# Fitting a minibinder to the surface of RuvC

How does a small helical protein hold on to a surface that mixes oily patches, exposed backbone and positively charged arginines? Nonpolar groups need a close fit, while polar groups need partners to replace the water they give up. That was the problem posed by this site on the crossover junction endodeoxyribonuclease RuvC, the enzyme that cuts Holliday junctions in DNA.

The target had this sequence: MLGSQTKQVILGIDPGTATMGWGVVRQEGSRLRYVQHGAITTPSGWGMPRRLDRLFAGVTELIRGYRPSAVAVEELFFNTNVTTAITVGQARGVALLAAYRAGVEVFEYTPLQVKQAITSYGRADKRQVQEMVRALLGLRSIPRPDDAADGLAIAICHAFSHRMSAATGVGKPRAMQDN

The 72-residue binder began as: MTALEVLELILKGLNDDDEIIADVLKKRYEKMKKAGFSEEQIRDYFIFILENMEDFLDISKEEREAKAAAKQ

This is the structural model for those sequences.
Amino acid sequence: MLGSQTKQVILGIDPGTATMGWGVVRQEGSRLRYVQHGAITTPSGWGMPRRLDRLFAGVTELIRGYRPSAVAVEELFFNTNVTTAITVGQARGVALLAAYRAGVEVFEYTPLQVKQAITSYGRADKRQVQEMVRALLGLRSIPRPDDAADGLAIAICHAFSHRMSAATGVGKPRAMQDN
Amino acid sequence: MTALEVLELILKGLNDDDEIIADVLKKRYEKMKKAGFSEEQIRDYFIFILENMEDFLDISKEEREAKAAAKQ
Repeated sequence: MLGSQTKQVILGIDPGTATMGWGVVRQEGSRLRYVQHGAITTPSGWGMPRRLDRLFAGVTELIRGYRPSAVAVEELFFNTNVTTAITVGQARGVALLAAYRAGVEVFEYTPLQVKQAITSYGRADKRQVQEMVRALLGLRSIPRPDDAADGLAIAICHAFSHRMSAATGVGKPRAMQDN
Repeated sequence: MTALEVLELILKGLNDDDEIIADVLKKRYEKMKKAGFSEEQIRDYFIFILENMEDFLDISKEEREAKAAAKQ
């Protein structure tokens, strides 16, 4: 399970309709390597169906290009107002569908799990998370935009899910699957 | 090496501007000790962190060396 035989590419997604952040990392045993990050954007002047189509096509292209073995997404959290939760949920659903249609297993993580995996506590602020992402991936500067850095953090969280749960706060990977 | 010695090795490799990273790692060490993790568990965790920070620490070393050379 551990060591030199674990090799995978992980696509992390921070869902959003205007901006869907993403990050790609490669895991080789215990070692994590940066691959790429970015964002899929949709203009505010487009109707929601067209925006969702762009997001679906974008995630599909990312999966085709990077060939991840896992897609990690952030779980919706209840402290978001209803309107925001609906629009984020629509974008999230499109990303889930794209991953399913591509045959890639999807895993979900709470914001608390992501912060604990990257830092020491779930109440870590944004800058603490961003600085640790930079350090863990060996980057010269904090990734931009913020949504893309969040995508990388989610991918790192998935990569670390195989470590002891108390040390990382994440626990064993939990695939989104039937039942 | 002890868990603290591994942590100190990481901290020594950081630049002055890496205060946030240093603070996060120190808090993680204290949290693990308070939670009752064994010396070996804490050491193994920080060895894992060090392995993932190697490229970052190499960059930090390059920046220190470039800064020192620029003073000449």

Every structure and binding effect here came from computation, and none from measurement.

In the starting model, the binder's second helix lay against target residues including Thr119, Gln128 and Met132. Its third helix reached the target's Phe160, Ala135 and several arginines. Each mutant was made from the best design so far, and its swaps, always in the binder, were kept only if the prediction improved.

## 1. Asn52Asp + Phe56Leu

For the Asn52Asp + Phe56Leu mutant, the predicted strength of binding shrank. The binder's Asn52 had hydrogen-bonded to the backbone of target Ser30 and Leu32. Aspartate kept only the Leu32 bond, though it added a salt bridge to target Arg163. At position 56, leucine still touched target Ala135 but gave up Arg134, and the binder's Phe48 came away from target Phe160. The new salt bridge apparently could not cover these losses, although either swap could have been responsible.

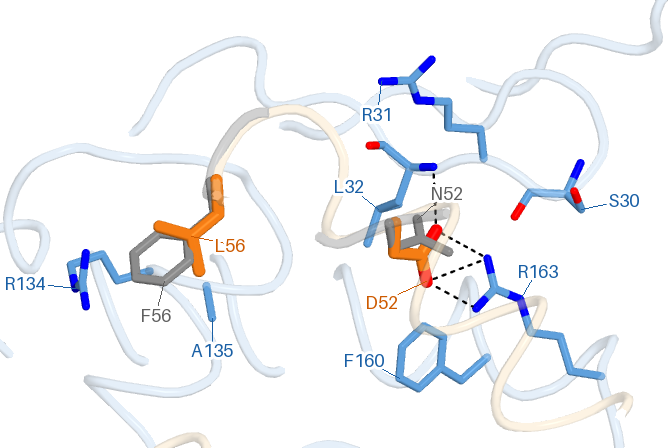
Asn52Asp + Phe56Leu is shown with old side chains in gray, new ones in orange, and target residues, including Ser30, Leu32, Arg134 and Arg163, in blue. Only one of the repeated predictions is pictured each time, with dashes for its possible hydrogen bonds; the text counts only contacts that most of the models share.

## 2. Leu25Phe + Asp44Pro

When the binder took on Leu25Phe + Asp44Pro, its predicted engagement with the target was severely impaired. Leu25 had only grazed target Met132, and Asp44 had no lasting contact. The mutant could not be placed reliably, so there were no new contacts to read. Proline may have disrupted the third helix, or phenylalanine may have crowded the second.

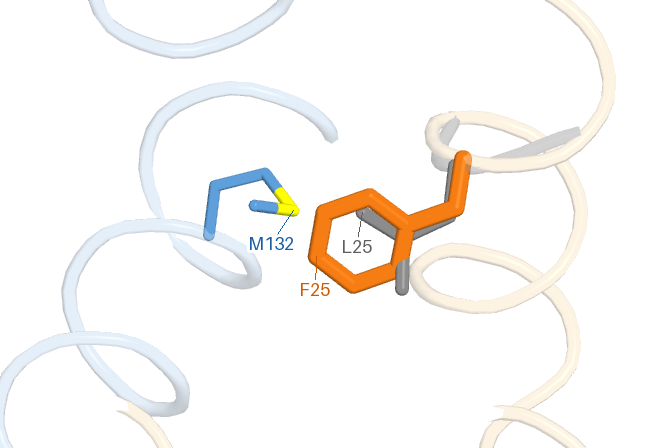
The Leu25Phe swap is shown beside target Met132.

## 3. Ile47Ala

With Ile47Ala, the binder was expected to bind more tightly, and this became the best design so far. Neither side chain at this position in the third helix touched the target consistently, so direct contacts did not explain the gain.

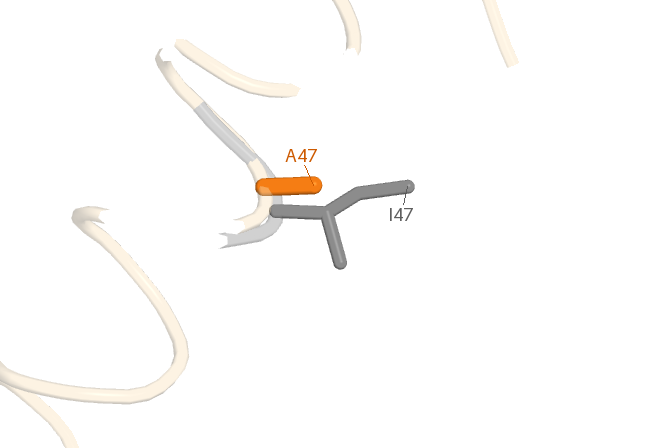
Ile47Ala is shown with no target residue near enough to draw.

## 4. Arg28Lys + Asn52Gln

The binder bearing Arg28Lys + Asn52Gln was predicted to engage the target more tightly than the best design so far, and both swaps were carried forward alongside Ile47Ala. Lysine kept arginine's hydrogen bond to the backbone of target Ala167 but no longer rested against Ser120. Glutamine kept the bond to target Leu32 and traded contacts with Ser30 and Arg31 for packing against Leu136. The binder's Phe48 also left target Ser30. Glutamine's extra methylene may have let it reach a nonpolar neighbor while still bonding to backbone, but the gain belonged to the pair.

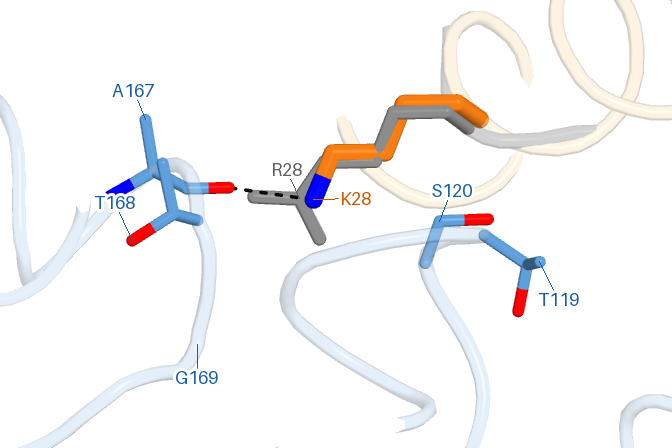
Arg28Lys is shown among target residues including Ser120 and Ala167.

## 5. Lys28Arg + Leu50Met

For the Lys28Arg + Leu50Met mutant, the computed strength of binding persisted, and neither swap was kept. The restored arginine hydrogen-bonded to the backbones of target Ser120 and Ala167, while position 50 stayed out of steady contact. The extra bond brought no evident benefit, which suggested that either long, positive side chain could serve at position 28.

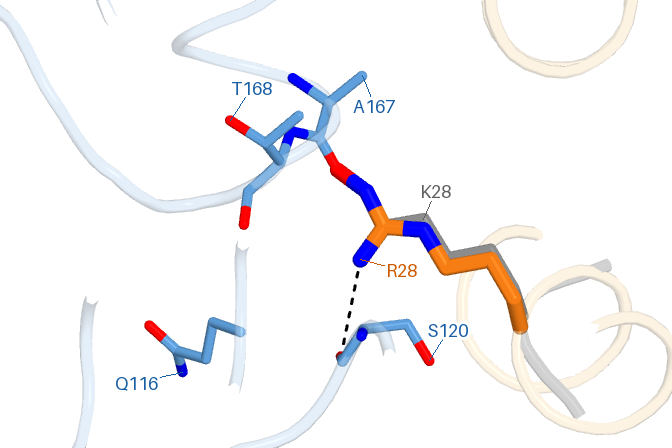
Lys28Arg is shown with target Gln116, Ser120, Ala167 and Thr168.

## 6. Phe48Leu + Phe56Asp

Once the binder took on Phe48Leu + Phe56Asp, its modelled engagement was greatly impaired. Leucine retained target Phe160 and Met164 but lost Arg163. The Phe56 ring had covered target Arg134, Ala135 and Gly138, whereas aspartate merely brushed the last two. The binder's Glu54 lost its salt bridge to target Arg31, and its Ile59 and Glu62 both let go of target Arg140. A short, charged group was plausibly a poor substitute for a broad ring, though this mutant did not separate the swaps.

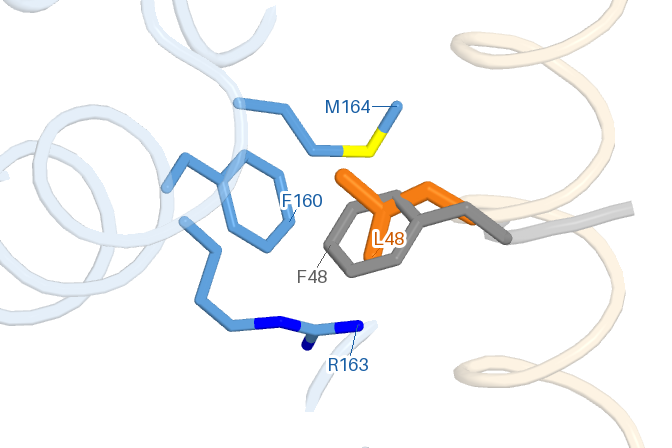
Phe48Leu is shown against target Phe160, Arg163 and Met164.

## 7. Glu39Asp

With Glu39Asp, the binder was expected to bind about as tightly, so glutamate stayed. The swap shortened a side chain in the third helix without changing its charge, and neither version had a steady partner on the target.

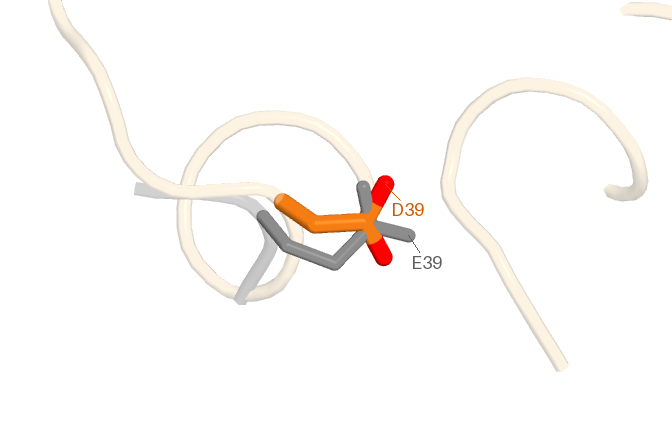
Glu39Asp is shown without target residues, none being close enough to include.

## 8. Gln52Glu

The binder bearing Gln52Glu was predicted to engage the target less tightly than the best design so far. Glutamate still bonded to the backbone of target Leu32, but it packed against Arg31 and Leu32 in place of Leu136. The two side chains are nearly the same shape, so the likely cost was putting a charge beside nonpolar groups, even with target arginines nearby.

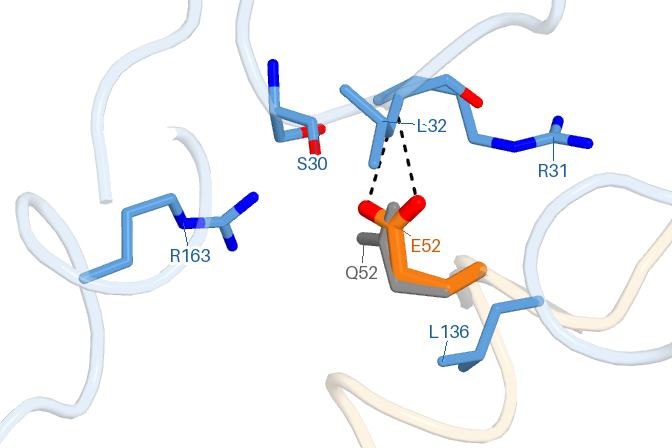
Gln52Glu is shown with target residues including Arg31, Leu32 and Leu136.

## 9. Gln52Met + Phe56Ile

For the Gln52Met + Phe56Ile mutant, the predicted strength of binding shrank sharply. Methionine nestled against target Leu32, Leu136 and Phe160 but lacked the backbone hydrogen bond. Isoleucine lost target Arg134, and the binder's contacts with target Arg140 disappeared. More nonpolar contact at position 52 was evidently not enough to rescue this pair.

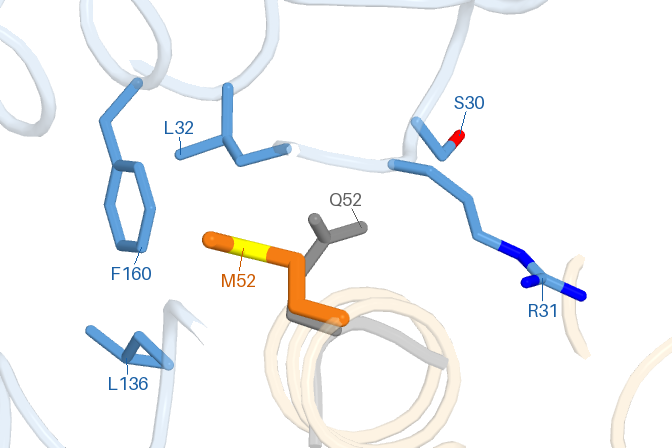
Gln52Met is shown among target residues including Leu32, Leu136 and Phe160.

## 10. Tyr45Leu

When the binder took on Tyr45Leu, its computed engagement was impaired. From the third helix, tyrosine had lain across target Met164, Ala167 and Thr168. Leucine only skimmed all three, so lost packing was a possible cause.

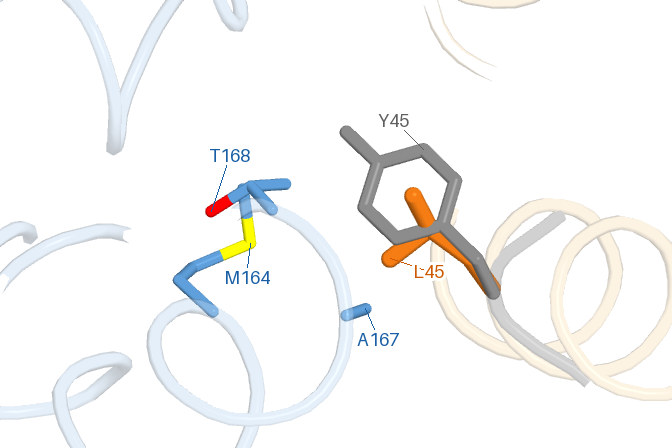
Tyr45Leu is shown beside target Met164, Ala167 and Thr168.

## 11. Phe48Val

With Phe48Val, the binder was expected to bind about as tightly, and phenylalanine was retained. Valine kept target Met164 while giving up Phe160 and Arg163. The ring had looked well seated, yet its additional contacts seemed to contribute little.

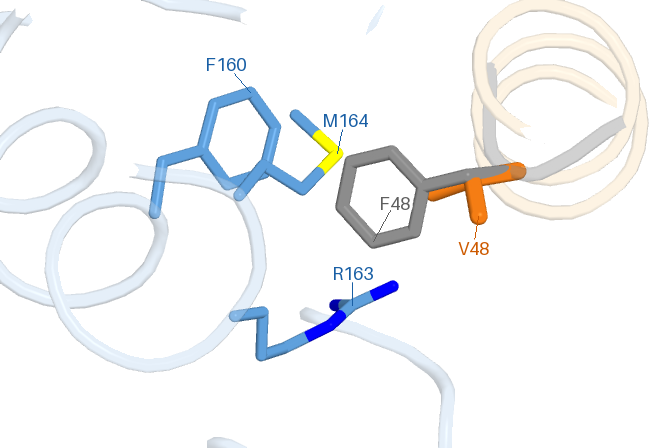
Phe48Val is shown with target Phe160, Arg163 and Met164.

## 12. Phe56Tyr

The binder bearing Phe56Tyr was predicted to engage the target about as tightly as the best design so far, which stayed unchanged. Tyrosine still packed against target Arg134 and Ala135, lost Gly138, and added a hydrogen bond to Arg134. The shared aromatic ring probably did the work, with no net benefit from the hydroxyl.

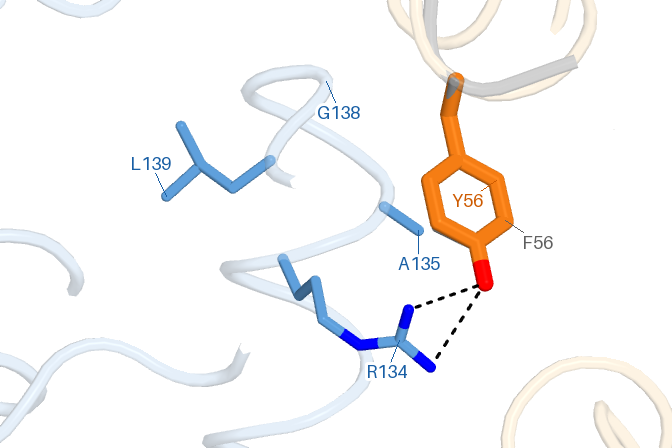
Phe56Tyr is shown against target Arg134, Ala135, Gly138 and Leu139.

## 13. Phe56Ile

For the Phe56Ile mutant, the modelled strength of binding fell steeply. Isoleucine touched target Ala135 and Gly138 but not Arg134. Farther along the helix, the binder's Ile59 lost its packing against target Arg140, and Glu62 lost its salt bridge to that same arginine.

This swap alone was therefore enough for a large loss like that of mutant 9. Being hydrophobic did not suffice here. A flat ring can lie along an arginine side chain, and it may also have held this stretch of helix in position.

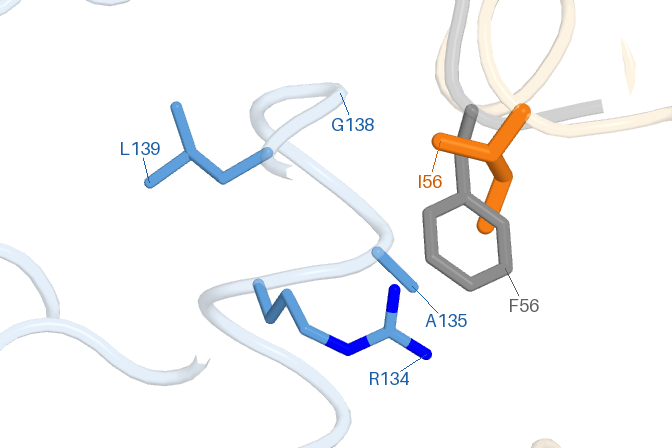
Phe56Ile is shown beside target Arg134, Ala135, Gly138 and Leu139.

## 14. Asp44Phe + Tyr45Gly

After the binder took on Asp44Phe + Tyr45Gly, its predicted engagement was impaired. Aspartate had just grazed target Met164, and phenylalanine found no lasting partner. Glycine removed all of tyrosine's packing, and the binder's Phe48 slipped off target Met164. Glycine might also have loosened the helix, but neither swap could be blamed alone.

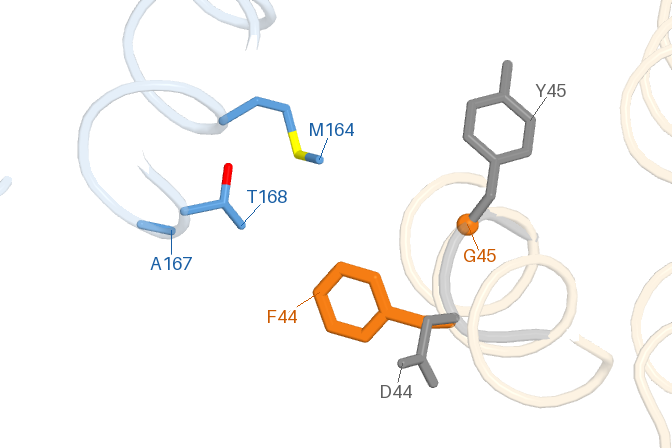
Asp44Phe + Tyr45Gly is shown with target Met164, Ala167 and Thr168.

## 15. Tyr45Asn + Glu51His

With Tyr45Asn + Glu51His, the binder was expected to bind about as tightly, and the pair was not kept. Asparagine lost tyrosine's contacts. Histidine preserved a hydrogen bond to target Ser30 and packed against Ser30 and Arg31, though the backbone bond to Arg31 was gone. The binder's Lys27 and Lys28 gained contacts with target Tyr121 and Ser120, respectively. Tyr45 was thus not indispensable: other changes may have compensated, or its packing was only part of the story.

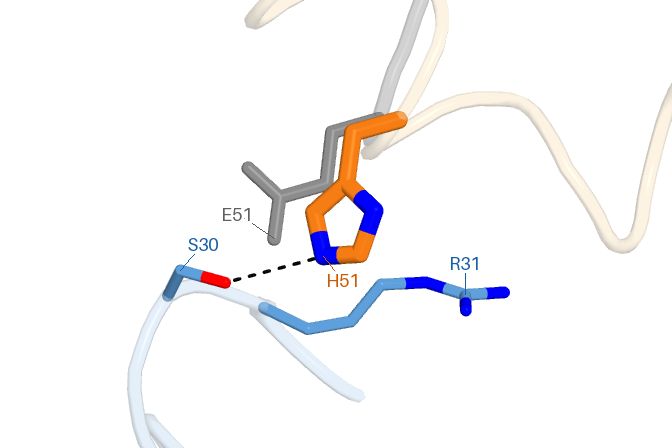
Glu51His is shown next to target Ser30 and Arg31.

## 16. Leu25His

The binder bearing Leu25His was predicted to engage the target far less tightly than the best design so far. Both side chains only brushed target Met132, so the contacts explained little. Mutant 2 had also put a ring here and fared badly. Perhaps leucine supported the packing of the binder's own helices in a way that neither ring could.

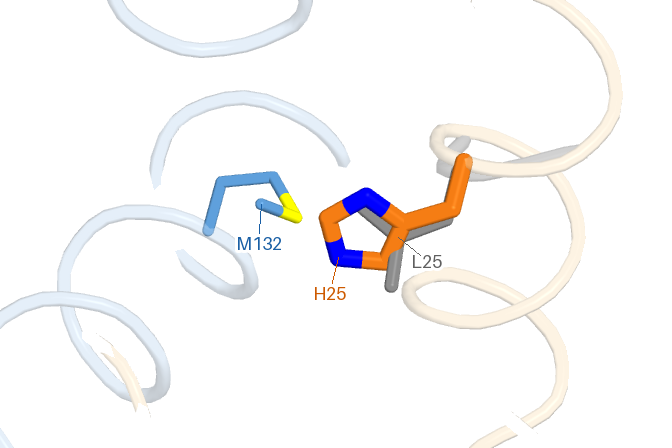
Leu25His is shown near target Met132.

## 17. Val24Tyr + Met32Leu

When the binder took on Val24Tyr + Met32Leu, its computed engagement was severely impaired. Valine had fitted among target Thr119, Gln128 and Met132, while methionine had rested on target Ala167. No dependable arrangement of the mutant complex emerged. Tyrosine may have been too large for valine's niche, although the second swap could have contributed.

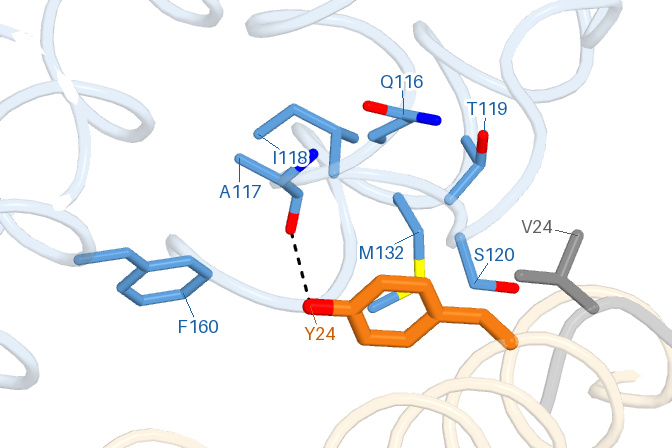
Val24Tyr is shown among target residues including Thr119, Met132 and Phe160.

## 18. Val24Ala

With Val24Ala, the binder was expected to bind less tightly. Alanine still reached target Met132 but fell short of Thr119 and Gln128. It probably underfilled the niche that tyrosine may have overfilled.

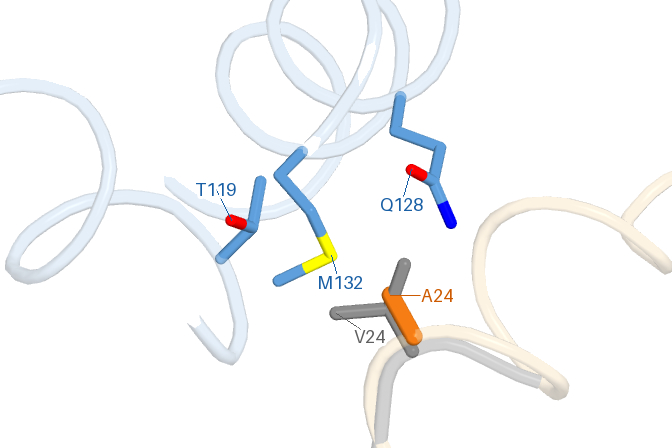
Val24Ala is shown with target Thr119, Gln128 and Met132.

## The final design and what the target favored

The best design overall was mutant 4, carrying Arg28Lys + Ile47Ala + Asn52Gln. It was predicted to bind far better than the starting design, with a confidently modelled interface.

Its sequence was: MTALEVLELILKGLNDDDEIIADVLKKKYEKMKKAGFSEEQIRDYFAFILEQMEDFLDISKEEREAKAAAKQ

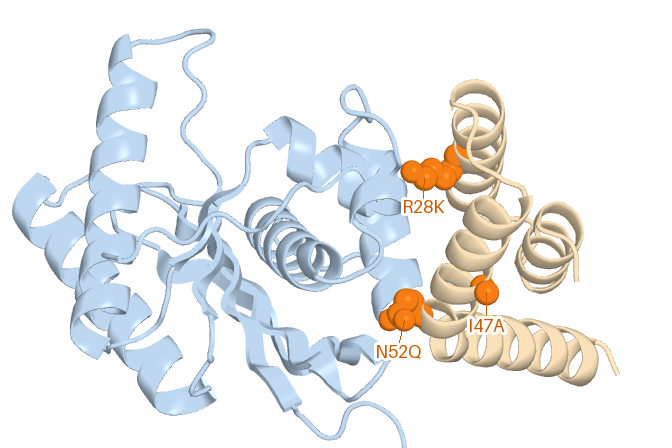
The whole final complex is shown with the target in pale blue, the binder in pale orange, and the side chains changed from the start as orange spheres.

So what did this target want? The predictions favored an aromatic ring at binder position 56, against target Arg134 and Ala135, and a compact, branched valine at 24. At 52 they favored neutral glutamine, which bonded to the backbone of target Leu32 while touching Leu136. They also preferred leucine at 25 and alanine at 47, for reasons that direct contacts did not reveal.

Tyrosine at binder position 45 did better than leucine, though it was replaceable in one pairing. Position 48 accepted valine, and 28 appeared to take lysine or arginine. The binder's Ile20 and Ile21 supplied further packing, and its Asp18, Glu54, Asp55 and Glu62 paired with target arginines, but none of these six was tested by a swap.

The predictions argued against losing the ring at 56, putting a negative charge at 52, shrinking 24 or placing histidine at 25. Bulk at 24 and proline or glycine within the third helix also looked risky, although that evidence came only from paired swaps.